Researcher: The target is a bacterial pyridoxamine 5'-phosphate oxidase family protein.

Target sequence: MEDLPVVSVLDRDECVDRLSAAPLARILVSVRCLPTALPARIRILNREKILIASTDTSILLAAQRHDVLTVQVDGVDEQDHTWSVVASGIAEVAAESEQMNDVLAGAPGFSGQLVSLPMSVVVGQRH

Starting minibinder: SKELKKFLEVYKGQIKEWIDGIKEKLKEDPDPELEKLLKEQIKAAKNFEKKVKELEESGEMDDEAIRQAAAAQILALFRIAEALQRRNQ

In silico complex, binder last:
Amino acid sequence: MEDLPVVSVLDRDECVDRLSAAPLARILVSVRCLPTALPARIRILNREKILIASTDTSILLAAQRHDVLTVQVDGVDEQDHTWSVVASGIAEVAAESEQMNDVLAGAPGFSGQLVSLPMSVVVGQRH
Amino acid sequence: SKELKKFLEVYKGQIKEWIDGIKEKLKEDPDPELEKLLKEQIKAAKNFEKKVKELEESGEMDDEAIRQAAAAQILALFRIAEALQRRNQ
Repeated sequence: MEDLPVVSVLDRDECVDRLSAAPLARILVSVRCLPTALPARIRILNREKILIASTDTSILLAAQRHDVLTVQVDGVDEQDHTWSVVASGIAEVAAESEQMNDVLAGAPGFSGQLVSLPMSVVVGQRH
Repeated sequence: SKELKKFLEVYKGQIKEWIDGIKEKLKEDPDPELEKLLKEQIKAAKNFEKKVKELEESGEMDDEAIRQAAAAQILALFRIAEALQRRNQ
């Protein structure tokens, strides 16, 4: 018999672990006053911040405006359960020290500035 | 907390911007699916604001409860973004 989906809440450490392991994320950003989801690479700094690298100027412009940005990562774990993590905060252009010391700045094809996102909200679910 | 209050202030402004933008998009290009999602989002936004106010007035609110409510809003917004991107393709 079919079971109803069971949803469990991931704690913060588990959310950060999954964000840290993610190769690709989606960024919810304002483009011409509409919510738009764009792909970006991310890295977690000190388990407290997300560094975002994207070739899309909309994300950098959002950071310059100090918009709220949201990062979403999802996947399937080893037990075949789907999961999703979102993290959100007020975006800034990353500090020079953060950019100089981060491997994302050296990634092939990346030539912009990194965006820094403190995780004011972090929530995860597992299905 | 002071950091969470700042986040909520900016977030509320962004949600209003998005709701207004979706309304303008619907005037130019009506879409029943997007209209339904927008109505649901407006209702969710009002319920979120009401919930935050009730928790603040009761004195039982903590920052984690507010963060969980904000996250539920955020997850709903990804569904709207996906719907908008589908119709543009």

Modeller: All structures and binding effects discussed here are inferred by computation, not observed.

Researcher: What does E3Y/F7W/A70Q/A81K do to the binder?

Modeller: It is predicted to bind far more weakly, so the starting design remains the current lead. In helix 1, Y3 trades a hydrogen bond to target S120 for one to I90's backbone, while W7 keeps the old contacts and adds target I90. In helix 3, Q70 meets target V121, and K81 leaves target P35 and T36 to sit near R26. Repulsion between those positive charges may contribute.

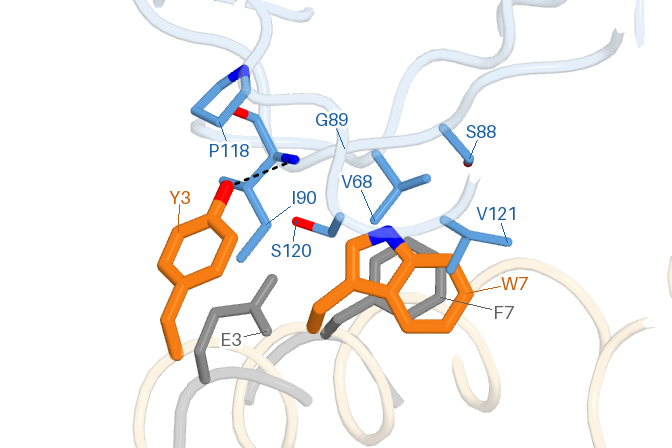
F7W and E3Y near target V68, I90 and S120, with old side chains gray, new ones orange and target residues blue. In every panel, a dashed line is a polar contact in that particular model; the text follows the consensus of the predictions, so the two can differ.

Researcher: How about W18H/I22V/F78H?

Modeller: Predicted affinity is about unchanged, and the current lead stays. H18 preserves tryptophan's hydrogen bond to target S30, while the shorter V22 only grazes target P35. In helix 3, H78 gives up target L28, A37 and T70 but meets R26 and hydrogen-bonds to Q72, perhaps offsetting the lost packing.

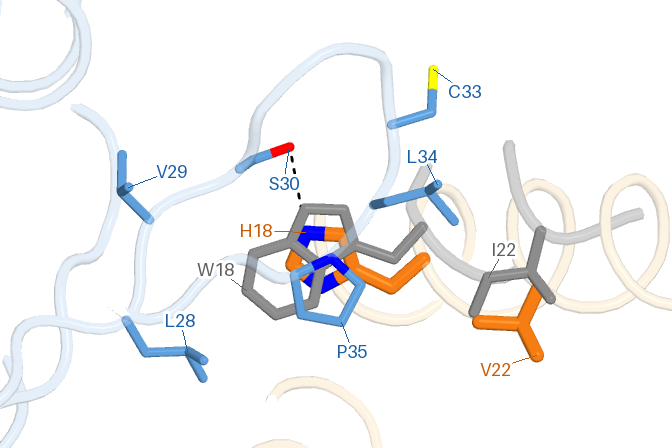
W18H and I22V beside target S30, C33, L34 and P35.

Researcher: And F7M/W18F/G21F/F78L?

Modeller: That design is inferior by the score. M7 retains phenylalanine's contacts, and F21 gains target C33 and L34. However, F18 cannot hydrogen-bond to target S30, and L78 loses target A37, T70 and Q72. Either loss could matter.

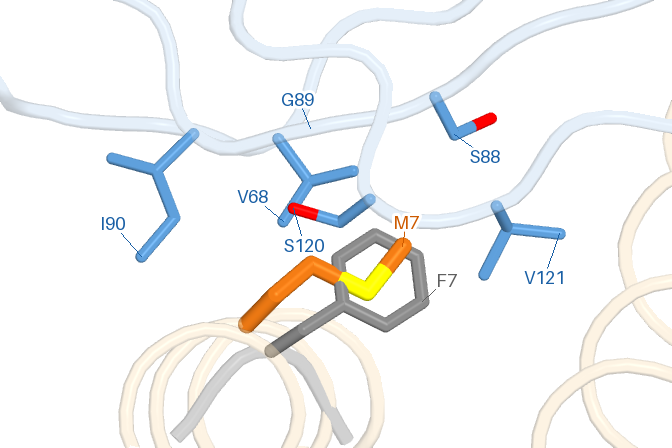
F7M among target V68, S88, I90 and V121.

Researcher: What happens with W18M/K23E/S58A/L75W?

Modeller: It is predicted to bind more tightly and becomes the current lead. L75 in helix 3 touched only target V86; the broad W75 ring also covers V123, G124 and Q125 and hydrogen-bonds to S84. M18 keeps target S30 and P35 but loses its hydrogen bond, and E23 and A58 make no steady contact. W75 is a plausible contributor, though it is not isolated.

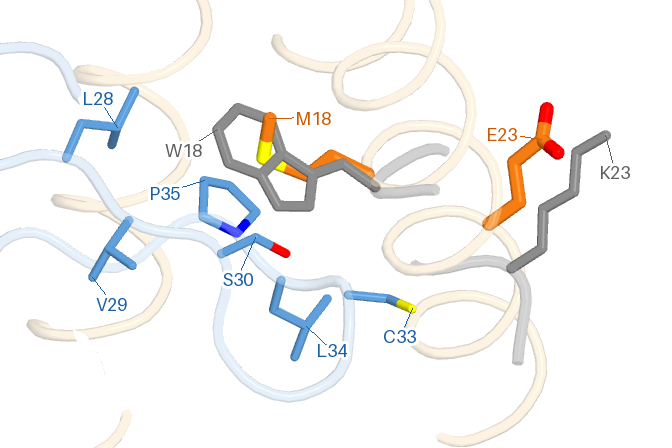
W18M and K23E, with target L28, S30, C33 and P35.

Researcher: From there, what about M18W/I42K/Q73S/W75N?

Modeller: The score is essentially level, so the current lead holds. N75 loses tryptophan's broad coverage, while W18 regains target L28, L34 and the hydrogen bond to S30. Binder positions 42 and 73 stay clear of the target. A gain at one site may balance a loss at the other.

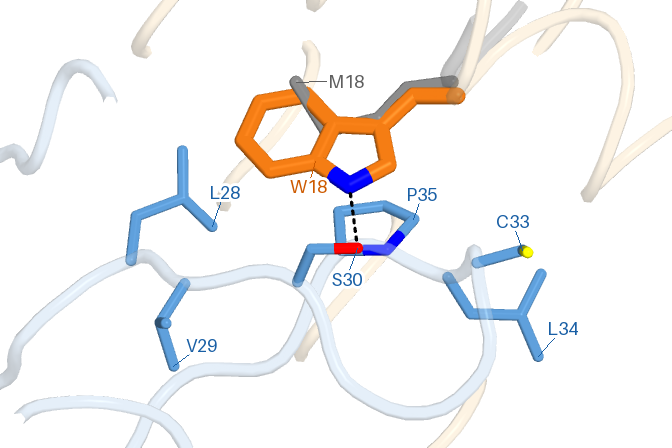
M18W near target L28, S30, L34 and P35.

Researcher: What is the prediction for K6N/F7N/R67L?

Modeller: Much weaker binding. N6 lets go of target I90, and the small, polar N7 abandons the patch that phenylalanine covered: target V68, S88, G89, S120 and V121. L67 in helix 3 loses arginine's hydrogen bond to target S120's backbone. The binder also shifts position, suggesting that this region anchors it.

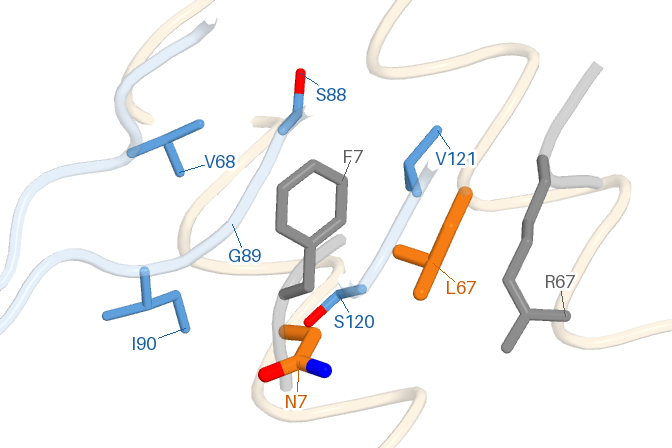
F7N and R67L by target V68, I90, S120 and V121.

Researcher: How does E3V/L4M/R67E/F78Y compare?

Modeller: It is on a par with the current lead by the score, and is not carried forward. V3 loses the hydrogen bond to target S120, which M4 merely brushes. E67 replaces arginine's backbone bond with one to target V122 and a salt bridge to R12. Y78 keeps the ring's packing and adds hydrogen bonds to the target backbone, without net benefit to the design.

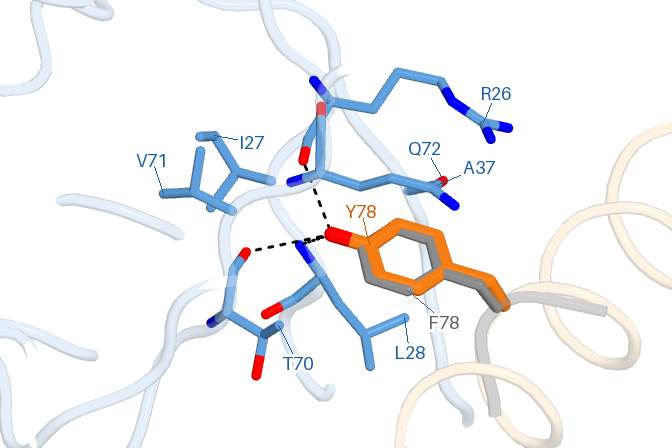
F78Y among target R26, L28, T70 and Q72.

Researcher: What about Q68S/A81F/E82Y, all in helix 3?

Modeller: These mutations are predicted to diminish binding. S68 no longer reaches target V123, the bulky F81 exchanges target P35 for A37, and neutral Y82 forfeits the salt bridge to target R26. Binder F78 also loses target R26 and A37, possibly through crowding.

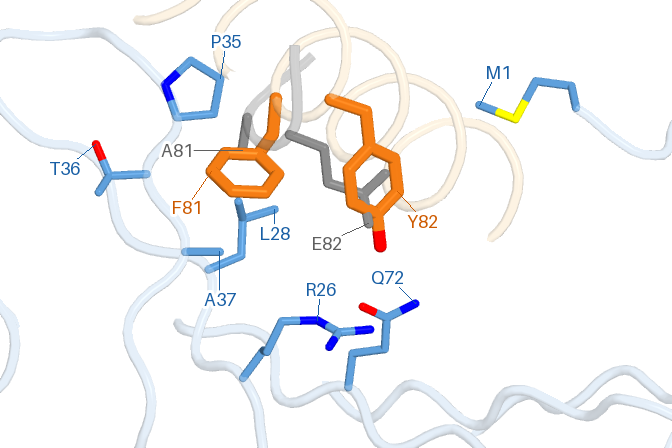
A81F and E82Y near target R26, P35, T36 and A37.

Researcher: And V10I/Q14F/K25L/W75L?

Modeller: Predicted affinity is lower. I10 adds target I90, but F14 cannot make glutamine's hydrogen bond to target V68's backbone. L75 surrenders tryptophan's packing and its bond to target S84, while position 25 still hardly meets the target. The losses at 14 and 75 are the likelier causes.

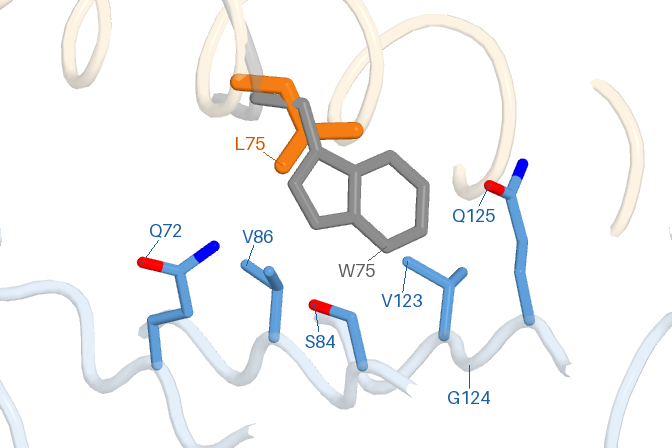
W75L beside target S84, V86, V123 and Q125.

Researcher: How does I22Q/A70K/A71S/L84S fare?

Modeller: It is far inferior by the score. Q22 moves from target P35 to L34, and K70 reaches target V121. S71 loosens from target V123, and S84, late in helix 3, loses leucine's hold on target L34 and P35. Polar side chains probably suit these hydrophobic surfaces poorly.

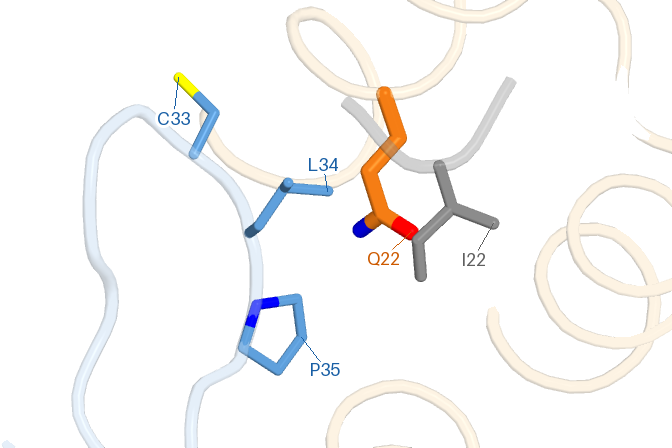
I22Q next to target C33, L34 and P35.

Researcher: What do E17D/M18R/I22K/R67G do together?

Modeller: The design is predicted to bind more weakly. D17 stays marginal, R18 and K22 both lose target P35, and G67 drops the bond to target S120. Binder K25 gains a hydrogen bond to target R32's backbone. The contacts do not settle the cause, but adjacent positive charges and a glycine could destabilize their helices.

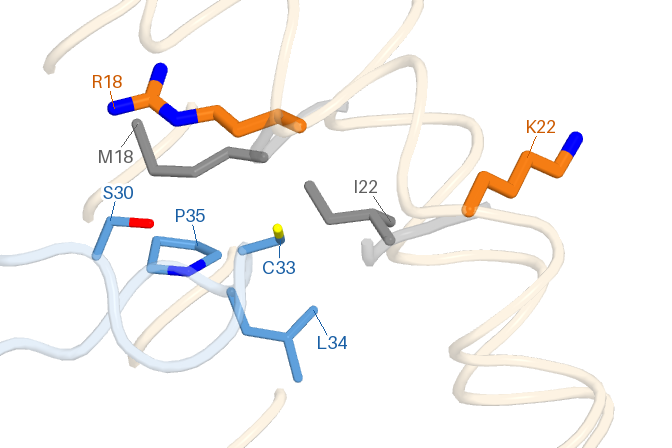
M18R and I22K near target S30, C33 and P35.

Researcher: What about D31P/R67T/R79P?

Modeller: This combination is predicted to boost binding and becomes the current lead. T67 gives up the bond to target S120 and only skims V121 and V123. Neither proline makes steady target contact. Binder M18 and I22 leave target P35, while I22 finds C33, K25 bonds to R32's backbone and L4 meets S120. These contacts do not clearly explain the gain. P31 might stiffen its loop, but P79 lies in helix 3, where proline is usually disruptive.

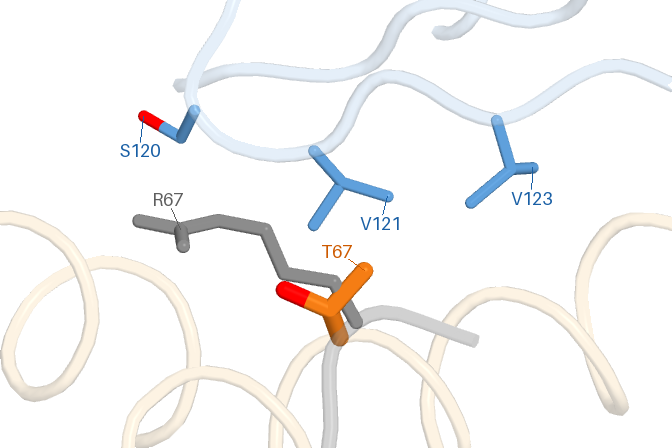
R67T beside target S120, V121 and V123.

Researcher: On that background, how is F7W/W75L/L77W?

Modeller: Predicted affinity falls. W7 keeps its patch and adds a hydrogen bond to target S88. But L75 retains only target Q125, and W77 loses leucine's packing against target L28 and P35. Binder K25 and Q41 also lose their bonds to the target backbone. A larger side chain need not pack better.

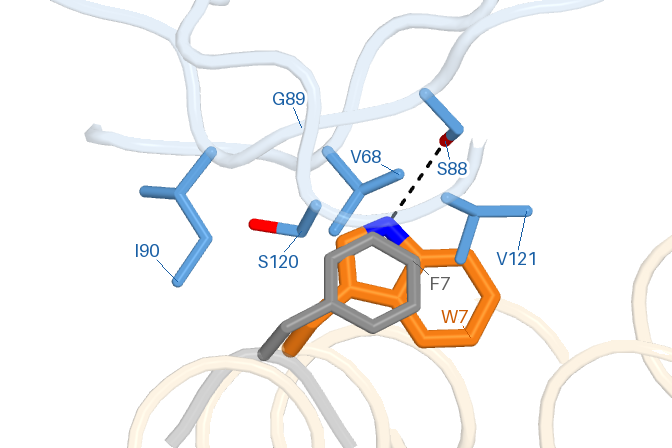
F7W among target V68, S88, S120 and V121.

Researcher: And K6D/F7I/Q41G?

Modeller: The prediction is for far weaker binding. The short D6 scarcely reaches target I90, and I7 gains I90 but loses S88 and V121. In helix 2, G41 removes both a hydrogen bond to target C33's backbone and packing on P35. Branched isoleucine may cover the patch less well than a flat ring.

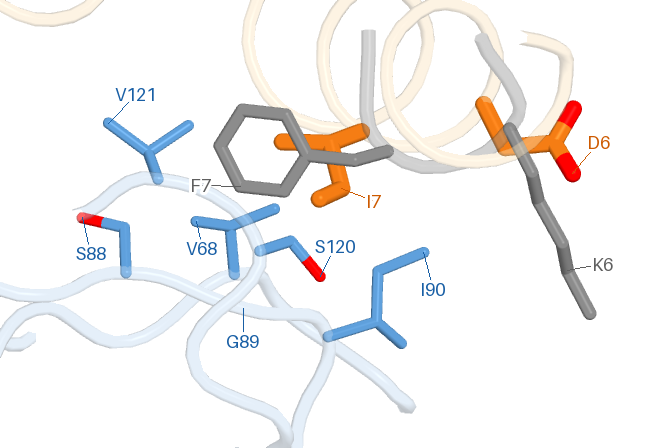
F7I and K6D near target V68, I90 and S120.

Researcher: What happens with F7I/Q73F/F78E?

Modeller: By the score, it is greatly inferior. I7 loses target S88, G89 and V121, and F73 makes no steady contact. E78 forms a salt bridge to target R26 and a hydrogen bond to Q72, but abandons L28, A37, T70 and V86 and approaches negatively charged D74. Lost packing and repulsion may outweigh those bonds, though I7 could also be responsible.

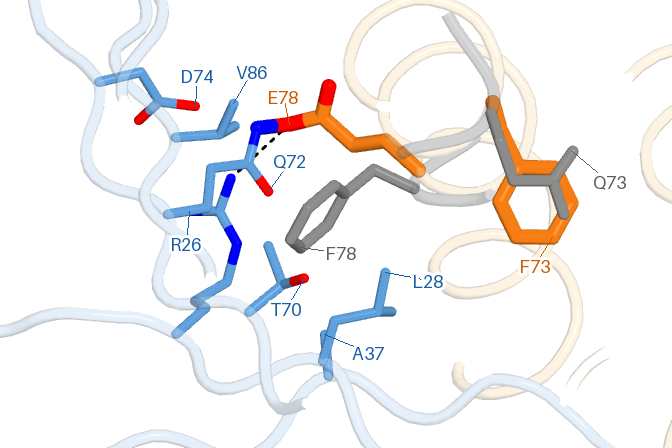
F78E and Q73F, with target R26, L28, Q72 and D74.

Researcher: How about Y11F/K25L/A71G/L84F?

Modeller: It is predicted to diminish binding. F11 still contacts target V68, and F84 keeps target L34 and P35. L25 loses the bond to target R32's backbone and most contact with L34, while G71 lacks the methyl group that rested on target V123. Those losses look the more likely explanation.

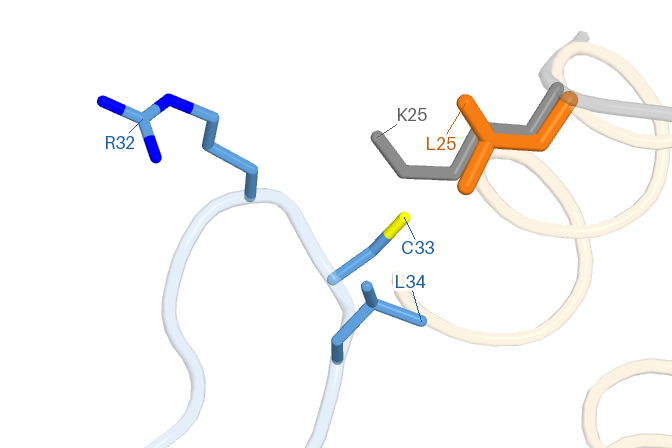
K25L beside target R32, C33 and L34.

Researcher: And F7Y/M18I/L84F?

Modeller: Predicted affinity hardly moves, so the current lead stays. Y7 preserves the ring's contacts and adds a hydrogen bond to target S88. I18 is peripheral, like the methionine before it, and F84 again covers target L34 and P35. All appear tolerated together.

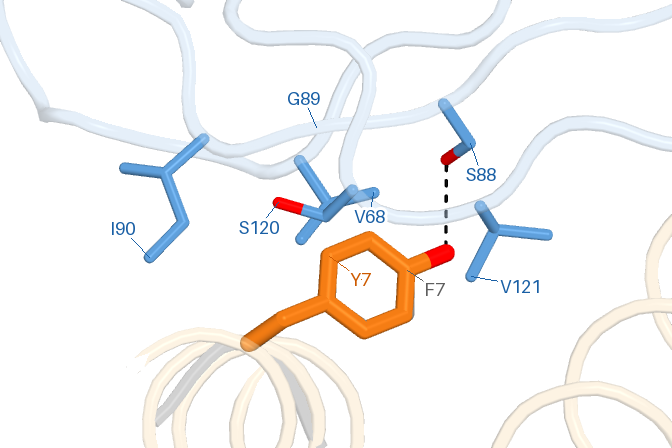
F7Y among target V68, S88, S120 and V121.

Researcher: Which design is best overall?

Modeller: The one carrying W18M/K23E/S58A/L75W plus D31P/R67T/R79P. It is far superior to the start by the score, with a confidently predicted interface.

Final sequence: SKELKKFLEVYKGQIKEMIDGIEEKLKEDPPPELEKLLKEQIKAAKNFEKKVKELEEAGEMDDEAITQAAAAQIWALFPIAEALQRRNQ

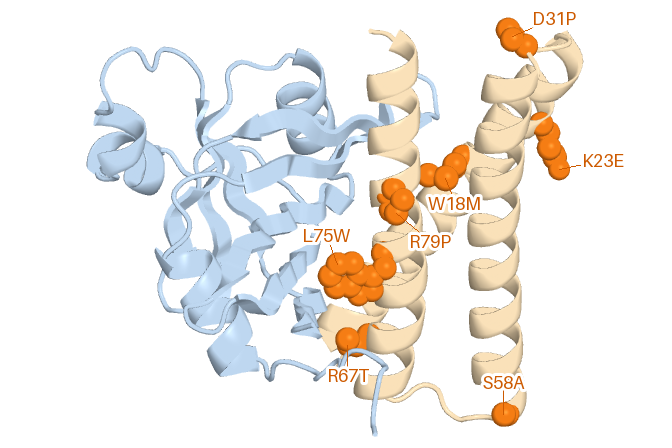
The final complex, with the target pale blue, the binder pale orange and side chains that differ from the start as orange spheres.

Researcher: What does this target want from a binder?

Modeller: The predictions favor hydrophobic coverage of its strands by helices 1 and 3, although the mutations came in groups, so individual preferences are inferences. Binder position 7 suits phenylalanine or tyrosine over target V68, S88 and V121. Position 78 suits a ring near target Q72: phenylalanine, tyrosine or histidine. Tryptophan at 75 spans target S84, V86 and V123, though a design with asparagine there and W18 held level. Leucine at 77 and leucine or phenylalanine at 84 cover the surface around target P35, and alanine fits at 71 and 81.

Around that core, the favored design has binder Q14, K25, Q41 and Q85 bonding to the target backbone, and E82 pairing with target R26. Positions 18 and 67 accept several kinds of side chain. The predictions argue against small polar or branched residues at 7, negative charge at 78, bulk or positive charge at 81, and trading hydrophobic packing for serine at 71 and 84.